Substitutions in a minibinder against a FAS1-like dehydratase domain

The target was a FAS1-like dehydratase domain-containing protein from Actinomycetes: MSAPSEAGAAWEFPIERGKIREFALAMQSEAPEYQHPDAVVPPTFLINANRWAPEGARVPHGFDRRRLLHGEQEYIFHGPPPRAGQTLYAAERLAERYEKPGRRGGTMKFAVIVTEFRDEAGTLVAEGRATYIETAKATKTAEPKTAEPKTAEPKTAEPKTDEPRTDGATGTEQKA

The starting design was a 64-residue minibinder: MKEYDLTVPAYAIDKNGKEFIIPAKAKITVSKLSPNTKRVKIEFEHDEDDPPIIPPLQPIDIKL

In the starting complex, the binder's third strand paired with a target strand through backbone hydrogen bonds to Gly71, Gln73, Tyr75 and Phe77. The binder's final loop lay against the target's Phe23, Ala26, Met27 and Pro43, and its first two strands met the target's long, repetitive tail. All structures and outcomes here were computed, not measured in an assay.

Trial 1 made the substitutions F20M, T37W and P59V. The binder's Phe20 had rested on target Pro144, its Thr37 had brushed target residues 76 to 78, and its Pro59 had packed against target Phe23, Ala26 and Met27. Set against the starting design, the variant was a weaker predicted binder. Trp37 settled on target His78, but Met20 made only a glancing contact and Val59 lost target Phe23. The looser fit on that hydrophobic patch may have contributed, though no substitution was isolated.

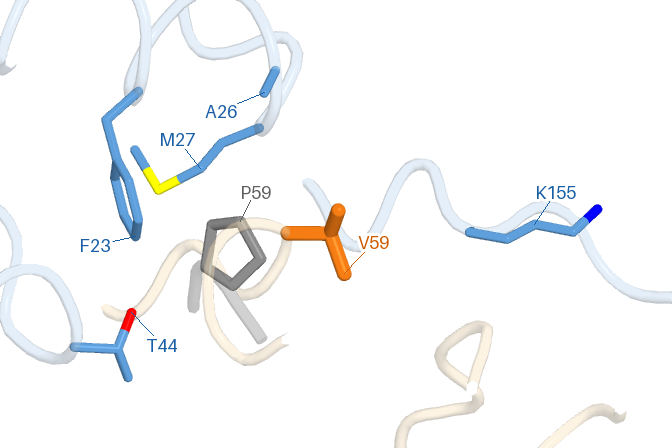
P59V near target Phe23, Ala26 and Met27, with the old side chain gray, the new one orange and target residues blue. Throughout, dashed lines are the polar contacts of just the one model drawn; the text goes by what most predictions agree on, which may be fewer bonds.

Trial 2 combined K38F and L64V. The binder's Lys38 had made a backbone hydrogen bond with target Phe77, and its Leu64 had packed on target Pro43, Phe77 and Pro81. According to the prediction, the pair made the binder worse at holding the target. Phe38 kept the backbone bond, while Val64 retained only target Pro43. Valine was probably too short to span this nonpolar surface, although K38F could have shared the cost.

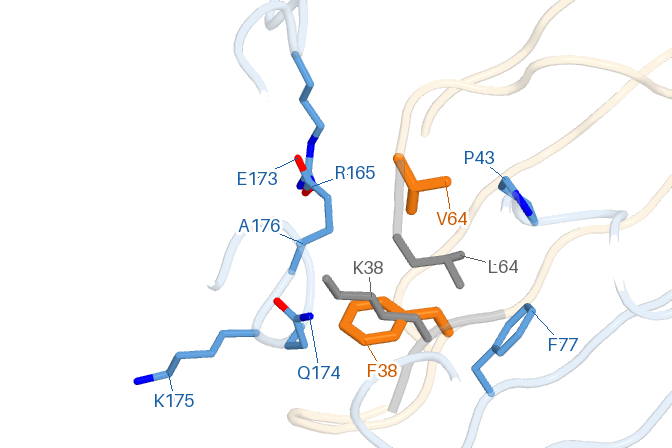
K38F and L64V with target Pro43 and Phe77.

Trial 3 introduced I21M and D61E. The binder's Ile21 had grazed target Lys150, and its Asp61 had lain against target Met27. Predicted binding stayed put. Glu61 hydrogen-bonded to target Ser29 and Met21 had no lasting contact, while the binder's Arg39 lost its salt bridge to target Glu74. The gains and losses may have cancelled, and the starting design was kept.

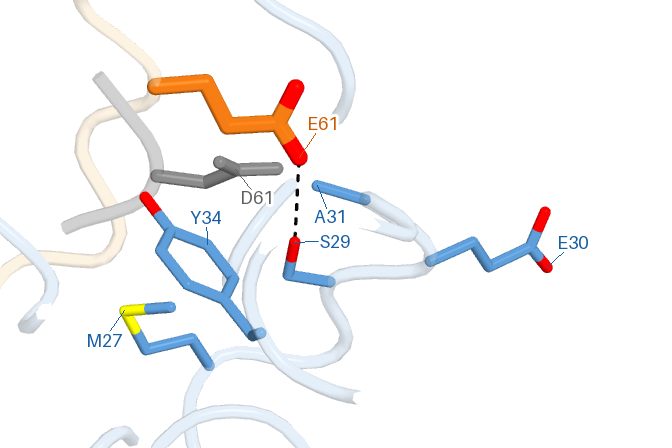
D61E beside target Met27 and Ser29.

Trial 4 tested P51N alone, in a binder loop where the proline had only skimmed target Leu69. Against the starting design, the variant tied on predicted affinity. Asn51 came near target Leu69 and residues 139 to 142 without engaging any firmly, which suggested that this position contributed little.

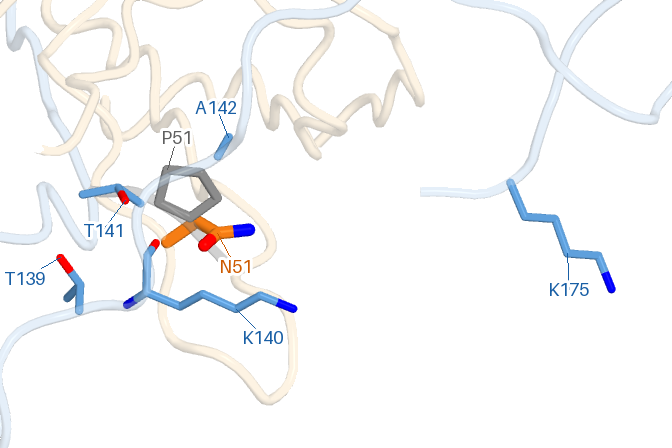
P51N near target Thr139, Lys140, Thr141 and Ala142.

Trial 5 brought together D5Q, D49L and Q58L. The binder's Asp5 had no regular partner, its Asp49 had formed a salt bridge with target Arg104, and its Gln58 backbone had hydrogen-bonded to target Thr44. The computed affinity held steady. Leu58 preserved the bond, which needed no particular side chain, while Gln5 and Leu49 made no steady contact. The salt bridge therefore seemed dispensable in this setting.

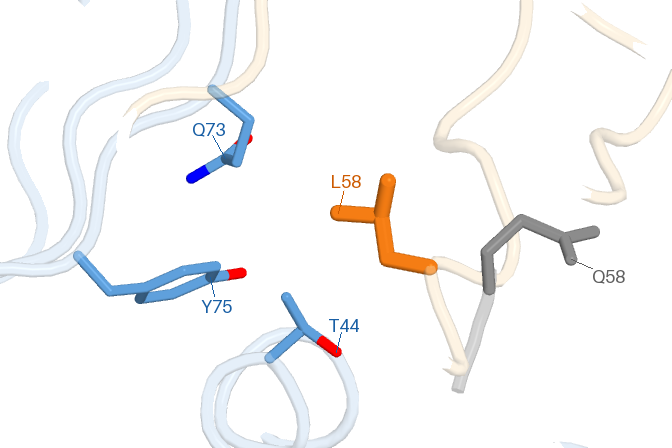
Q58L with target Thr44, Gln73 and Tyr75.

Trial 6 made K25N in the binder's second strand, where the lysine had no consistent contact with the target. The prediction amounted to a setback. Asn25 had no partner either, so the contacts did not explain the result. Asparagine generally suits strands less well than lysine, and an effect on the binder's own fold was one possibility.

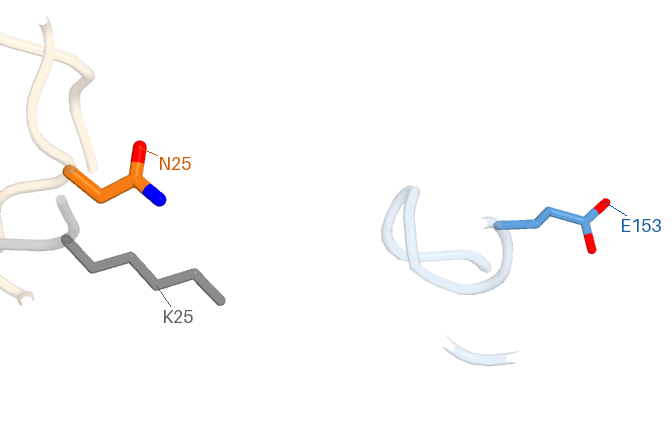
K25N with target Glu153.

Trial 7 paired F44Y with P56S. The binder's Phe44 had packed on target Gly71 and shared a backbone hydrogen bond with it, while its Pro56 had no steady contact. Compared with the starting design, this variant was a stronger predicted binder, and it became the best design so far. Tyr44 kept the backbone bond and packed on target His70, which Ser56 also brushed. The binder shifted, adding a backbone bond from its Ile53 to target Leu68 and packing its Val40 on target Tyr75 and its Pro55 on target Tyr132. Removing a proline may have let the fourth strand pair more readily, but the two substitutions were not separated.

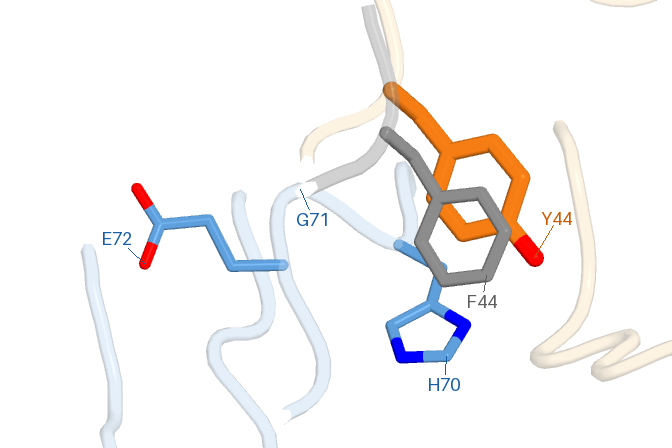
F44Y beside target His70, Gly71 and Glu72.

Trial 8 added Y4V, D49M and I62L to that design. The binder's Tyr4 had packed on target Ala157 and Glu158, its Asp49 had engaged target Arg104 and Lys140, and its Ile62 had sat on target Pro43. The set left the binder worse at holding the target, according to the prediction. Val4 and Leu62 lost their contacts, Met49 merely leaned on target Arg104, and the new backbone bond to target Leu68 disappeared. Since the salt bridge had been lost harmlessly before, the wider loss of contact seemed the likelier cause.

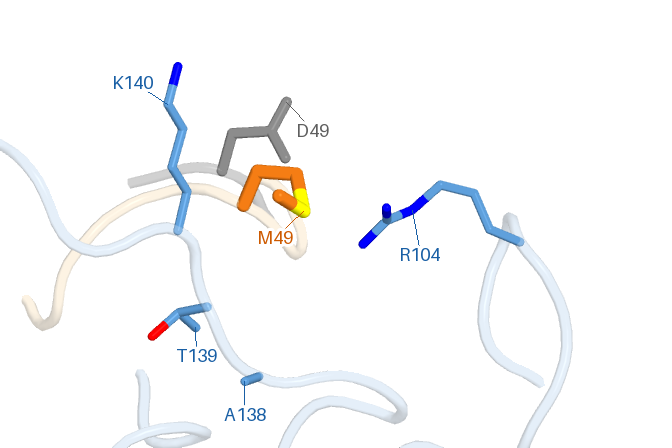
D49M near target Arg104 and Lys140.

Trial 9 tried Y4L, Y44Q and D61V. The binder's Tyr4 had touched target Ala157 and Glu158, its Tyr44 target His70 and Gly71, and its Asp61 target Met27. Predicted binding went down sharply. The complex could not be modelled reliably, so there were no new contacts to interpret. Removing the aromatic ring from the paired strand was a plausible cause, but any of the three could have contributed.

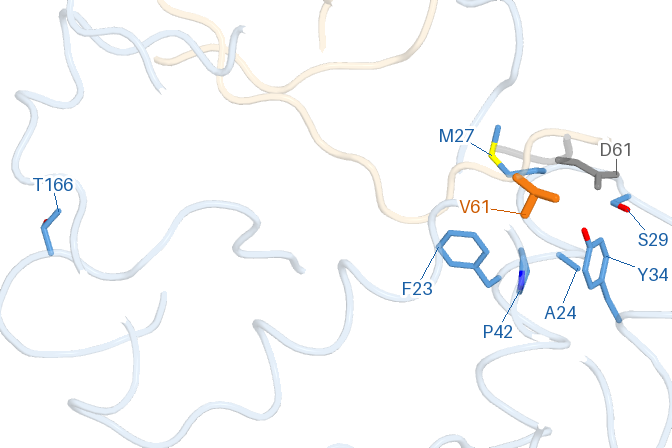
D61V near target Met27, Ser29 and Tyr34.

Trial 10 made I62Y alone, replacing a binder isoleucine that had packed on target Pro43. Against the best design so far, the variant lost on predicted affinity. Tyr62 still met target Pro43, and the binder's Asp61 even gained a hydrogen bond to target Ser29, so no lost contact explained it. Leucine here had also been part of a poorer variant, hinting that isoleucine's compact, branched shape fitted best.

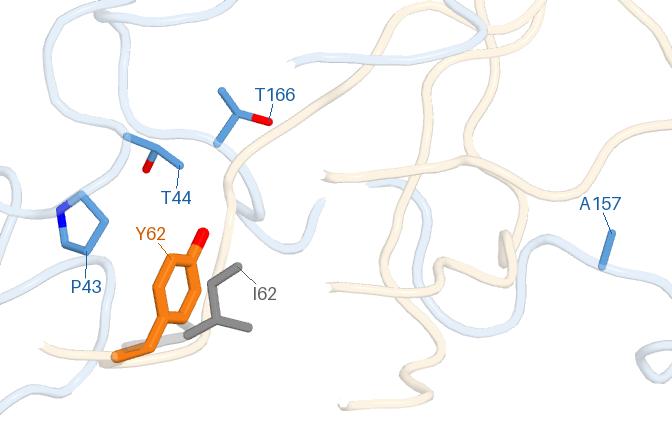
I62Y with target Pro43 and Thr44.

Trial 11 combined F20Y, Y44Q and I54M. The binder's Phe20 had packed along target residues 142 to 144, its Tyr44 had engaged target His70 and Gly71, and its Ile54 had grazed target His70. The modelled affinity declined. Tyr20 lost hold of the tail, Gln44 kept only the backbone bond, and Met54 made faint contacts. Both variants carrying Y44Q had now fared worse, consistent with a preference for an aromatic ring there, though neither isolated it.

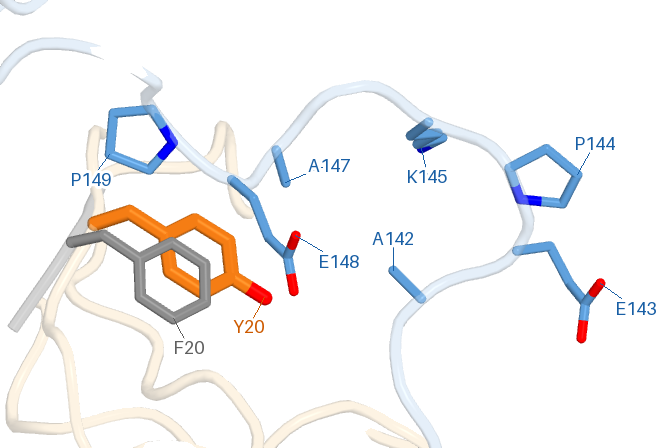
F20Y near target Ala142, Glu143 and Pro144.

Trial 12 introduced Y4F, V40M and E48Q. The binder's Tyr4 had lain on target Ala157 and Glu158, and its Val40 on target Pro43 and Tyr75. Its Glu48 had packed on target Arg103 and Met108 and hydrogen-bonded to the Arg103 backbone. In the prediction this was a neutral change. Phe4 lost the tail, Met40 kept target Pro43 and its backbone bond to Tyr75, and Gln48 kept its packing without the hydrogen bond. Neither that bond nor the tail contact at binder position 4 appeared essential.

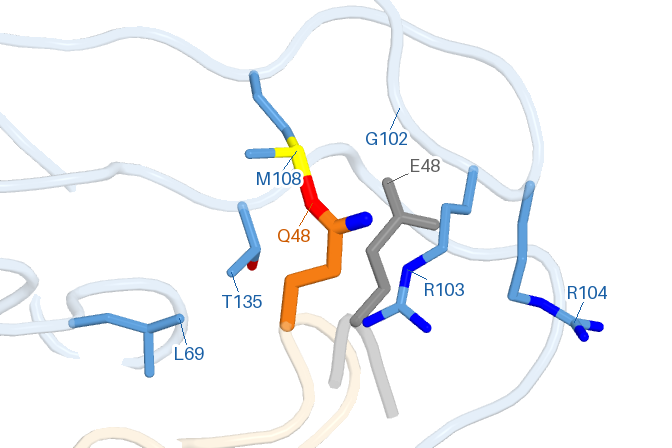
E48Q with target Arg103, Arg104 and Met108.

Trial 13 made D49E, P52K and K63M. The binder's Asp49 had formed a salt bridge with target Arg104, its Pro52 had packed on target Arg66 and Thr139, and its Lys63 had formed a salt bridge with target Glu33. The variant was a weaker predicted binder than the best design so far. Glu49 kept its bridge, Met63 traded its own for packing on target Glu33 and Tyr34, and Lys52 made only light contacts. The neighbouring Ile53 lost its backbone bond to target Leu68. Replacing a rigid proline with a positive residue near the target's arginines may have unsettled the loop, though the lost charge pair could also have mattered.

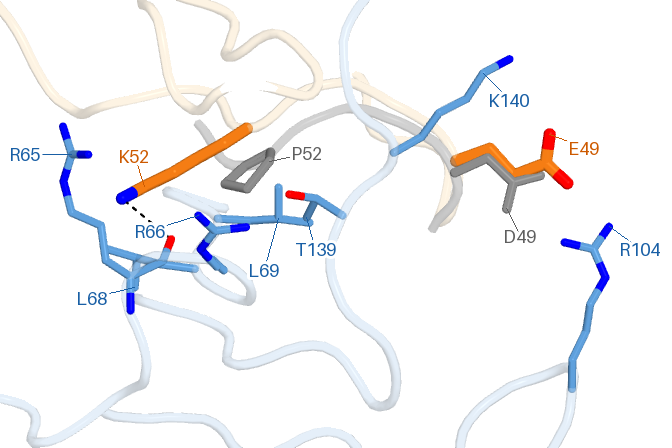
P52K and D49E near target Arg66, Arg104, Thr139 and Lys140.

Trial 14 tested P59L alone, where the binder's proline had packed on target Phe23, Ala26 and Met27. According to the prediction, it made the binder better at holding the target, and it was carried forward. Leu59 covered the same residues. Next door, the binder's Gln58 regained its backbone bond to target Thr44, hydrogen-bonded to target Tyr75 and took over target Ile47 from binder Leu57. Leucine probably filled the hydrophobic patch while freeing the backbone to settle. The shorter valine had failed to reach target Phe23, so removing proline may not have been enough by itself.

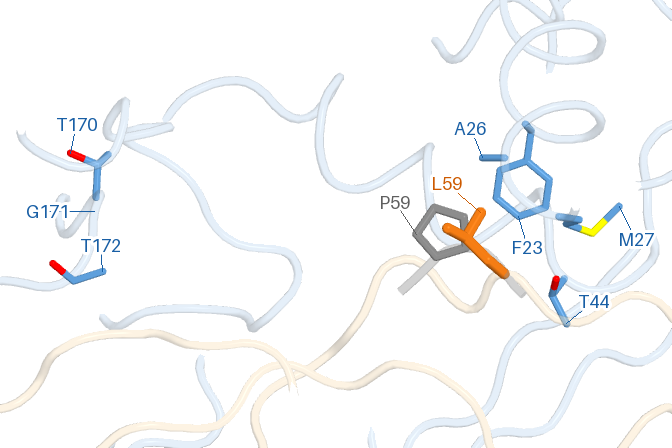
P59L against target Phe23, Ala26 and Met27.

Trial 15 added L6M, V40L and P55E. The binder's Leu6 had no stable contact, its Val40 had packed on and backbone-bonded with target Tyr75, and its Pro55 had skimmed target Leu68, His70 and Tyr132. Predicted binding went up, and all three were kept in the best design so far. Met6 reached target Ala157, Leu40 packed on target Pro43 while keeping the backbone bond, and Glu55 only brushed target His70. The binder's Tyr44 lost its packing on that histidine. A better nonpolar fit or the removal of another strand proline might have helped, but none could be credited alone, and methionine at position 40 had met target Pro43 in a variant that gained nothing.

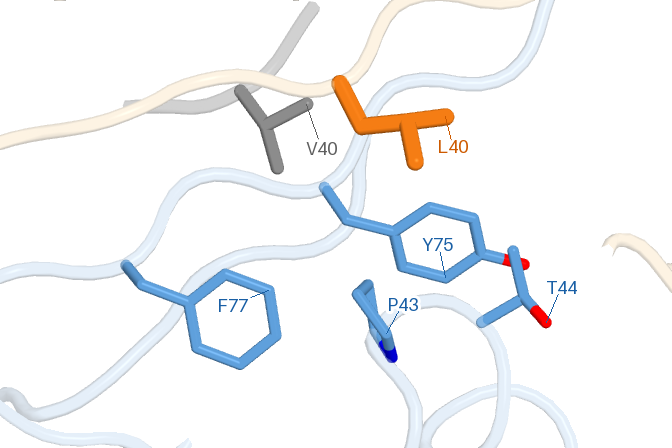
V40L among target Pro43, Tyr75 and Phe77.

Trial 16 paired I13L with D61N. The binder's Ile13 had packed on target Arg65 and Arg66, and its Asp61 on target Met27 and Ser29. Against the best design so far, the variant tied on predicted affinity. Leu13 gave up target Arg66 but made a backbone bond with target Ala142, and Asn61 kept the aspartate's contacts. Both substitutions preserved size, which probably explained the tolerance.

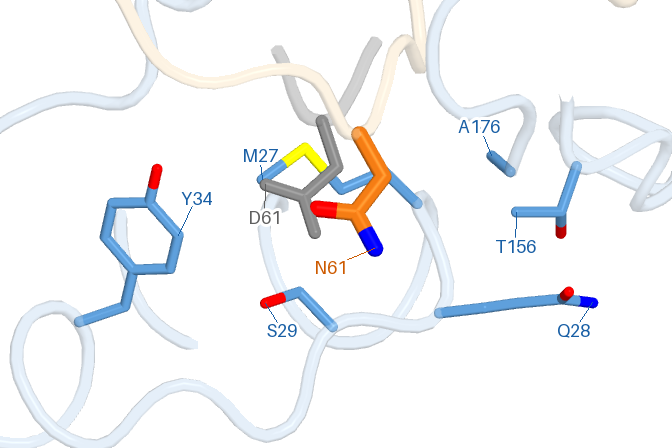
D61N near target Met27, Gln28 and Ser29.

Trial 17 combined V8L, I13L and H46I. The binder's Val8 had no regular partner, its Ile13 had touched target Arg65 and Arg66, and its His46 had packed on target Leu69. The computed affinity held steady. Leu8 stayed clear of the target, Leu13 kept only target Arg65, and Ile46 packed on target Leu69 and Ile133. Isoleucine seemed to suit that nonpolar spot, yet the extra contact brought no net gain.

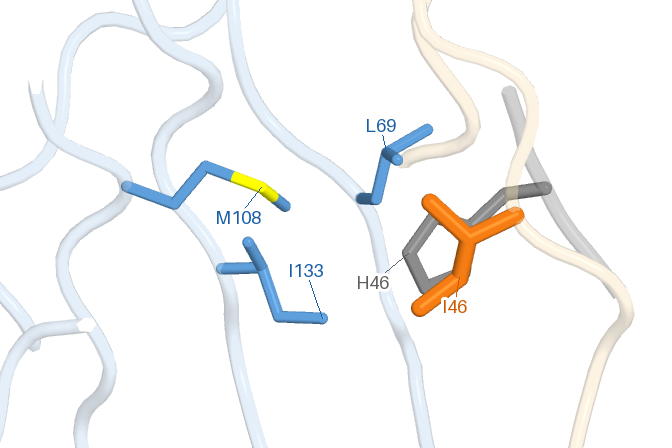
H46I with target Leu69, Met108 and Ile133, the old binder laid onto the new pose.

Trial 18 made D61N by itself, at the binder aspartate lying against target Met27 and Ser29. The predicted result was a neutral change. Asn61 kept both contacts and added a hydrogen bond to the backbone of target Gln28. The negative charge was apparently unnecessary, and the new bond may only have replaced one to water.

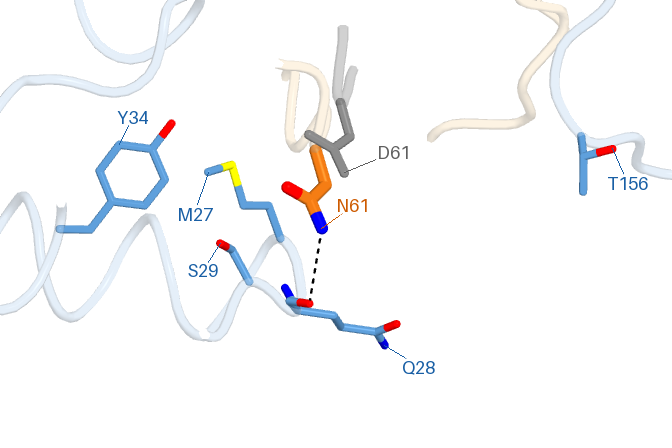
D61N with target Met27, Gln28, Ser29 and Tyr34.

Trial 19 made I13L by itself, where the binder's isoleucine had packed on target Arg65 and Arg66. Set against the best design so far, the variant was an equivalent predicted binder and was not kept. Leu13 again exchanged target Arg66 for a backbone bond with target Ala142, apparently an even trade.

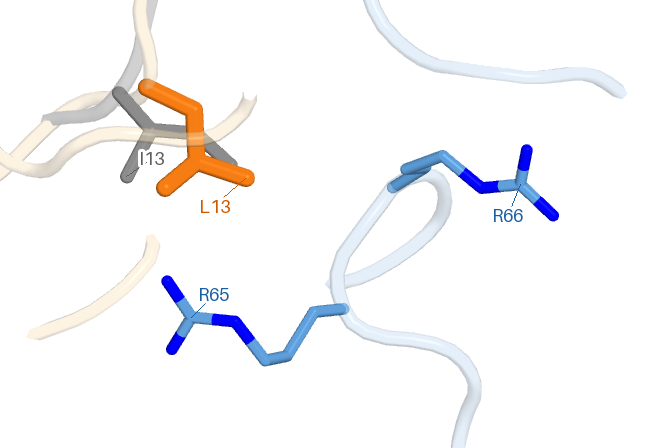
I13L beside target Arg65 and Arg66.

The best design overall came from trial 15. It carried L6M, V40L, F44Y, P55E, P56S and P59L, and its predicted binding was far better than the start's, with a confidently modelled interface.

Its sequence was: MKEYDMTVPAYAIDKNGKEFIIPAKAKITVSKLSPNTKRLKIEYEHDEDDPPIIESLQLIDIKL

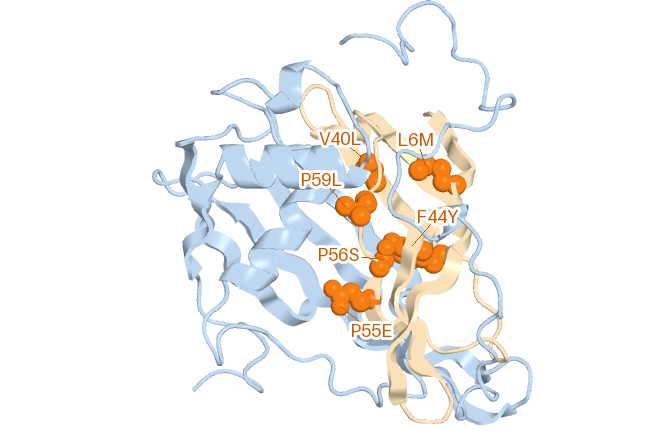
The final complex, with the target pale blue, the binder pale orange and the side chains that differ from the start as orange spheres.

The predictions favored a binder that paired its residues 38 to 44 with the target strand from Gly71 to Phe77, with an aliphatic side chain at binder position 40 and an aromatic one at 44. Binder Arg39 and Lys41 complemented target Glu74 and Glu72. The other anchor was hydrophobic: leucine at binder position 59 on target Phe23, Ala26 and Met27, the one gain traced to a single substitution, supported by binder Ile62 and Leu64 near target Pro43. Replacing the binder's prolines at 55 and 56 accompanied gains, though only alongside other substitutions.

The predictions argued against tyrosine at binder position 62 and asparagine at 25. Less certainly, since these came in combinations, they disfavored glutamine at 44, valine at 59 or 64, and the loss of binder Phe20, Pro52 or Lys63. Binder positions 13, 51 and 61 accepted modest changes, but extra hydrogen bonds at these margins brought no predicted benefit.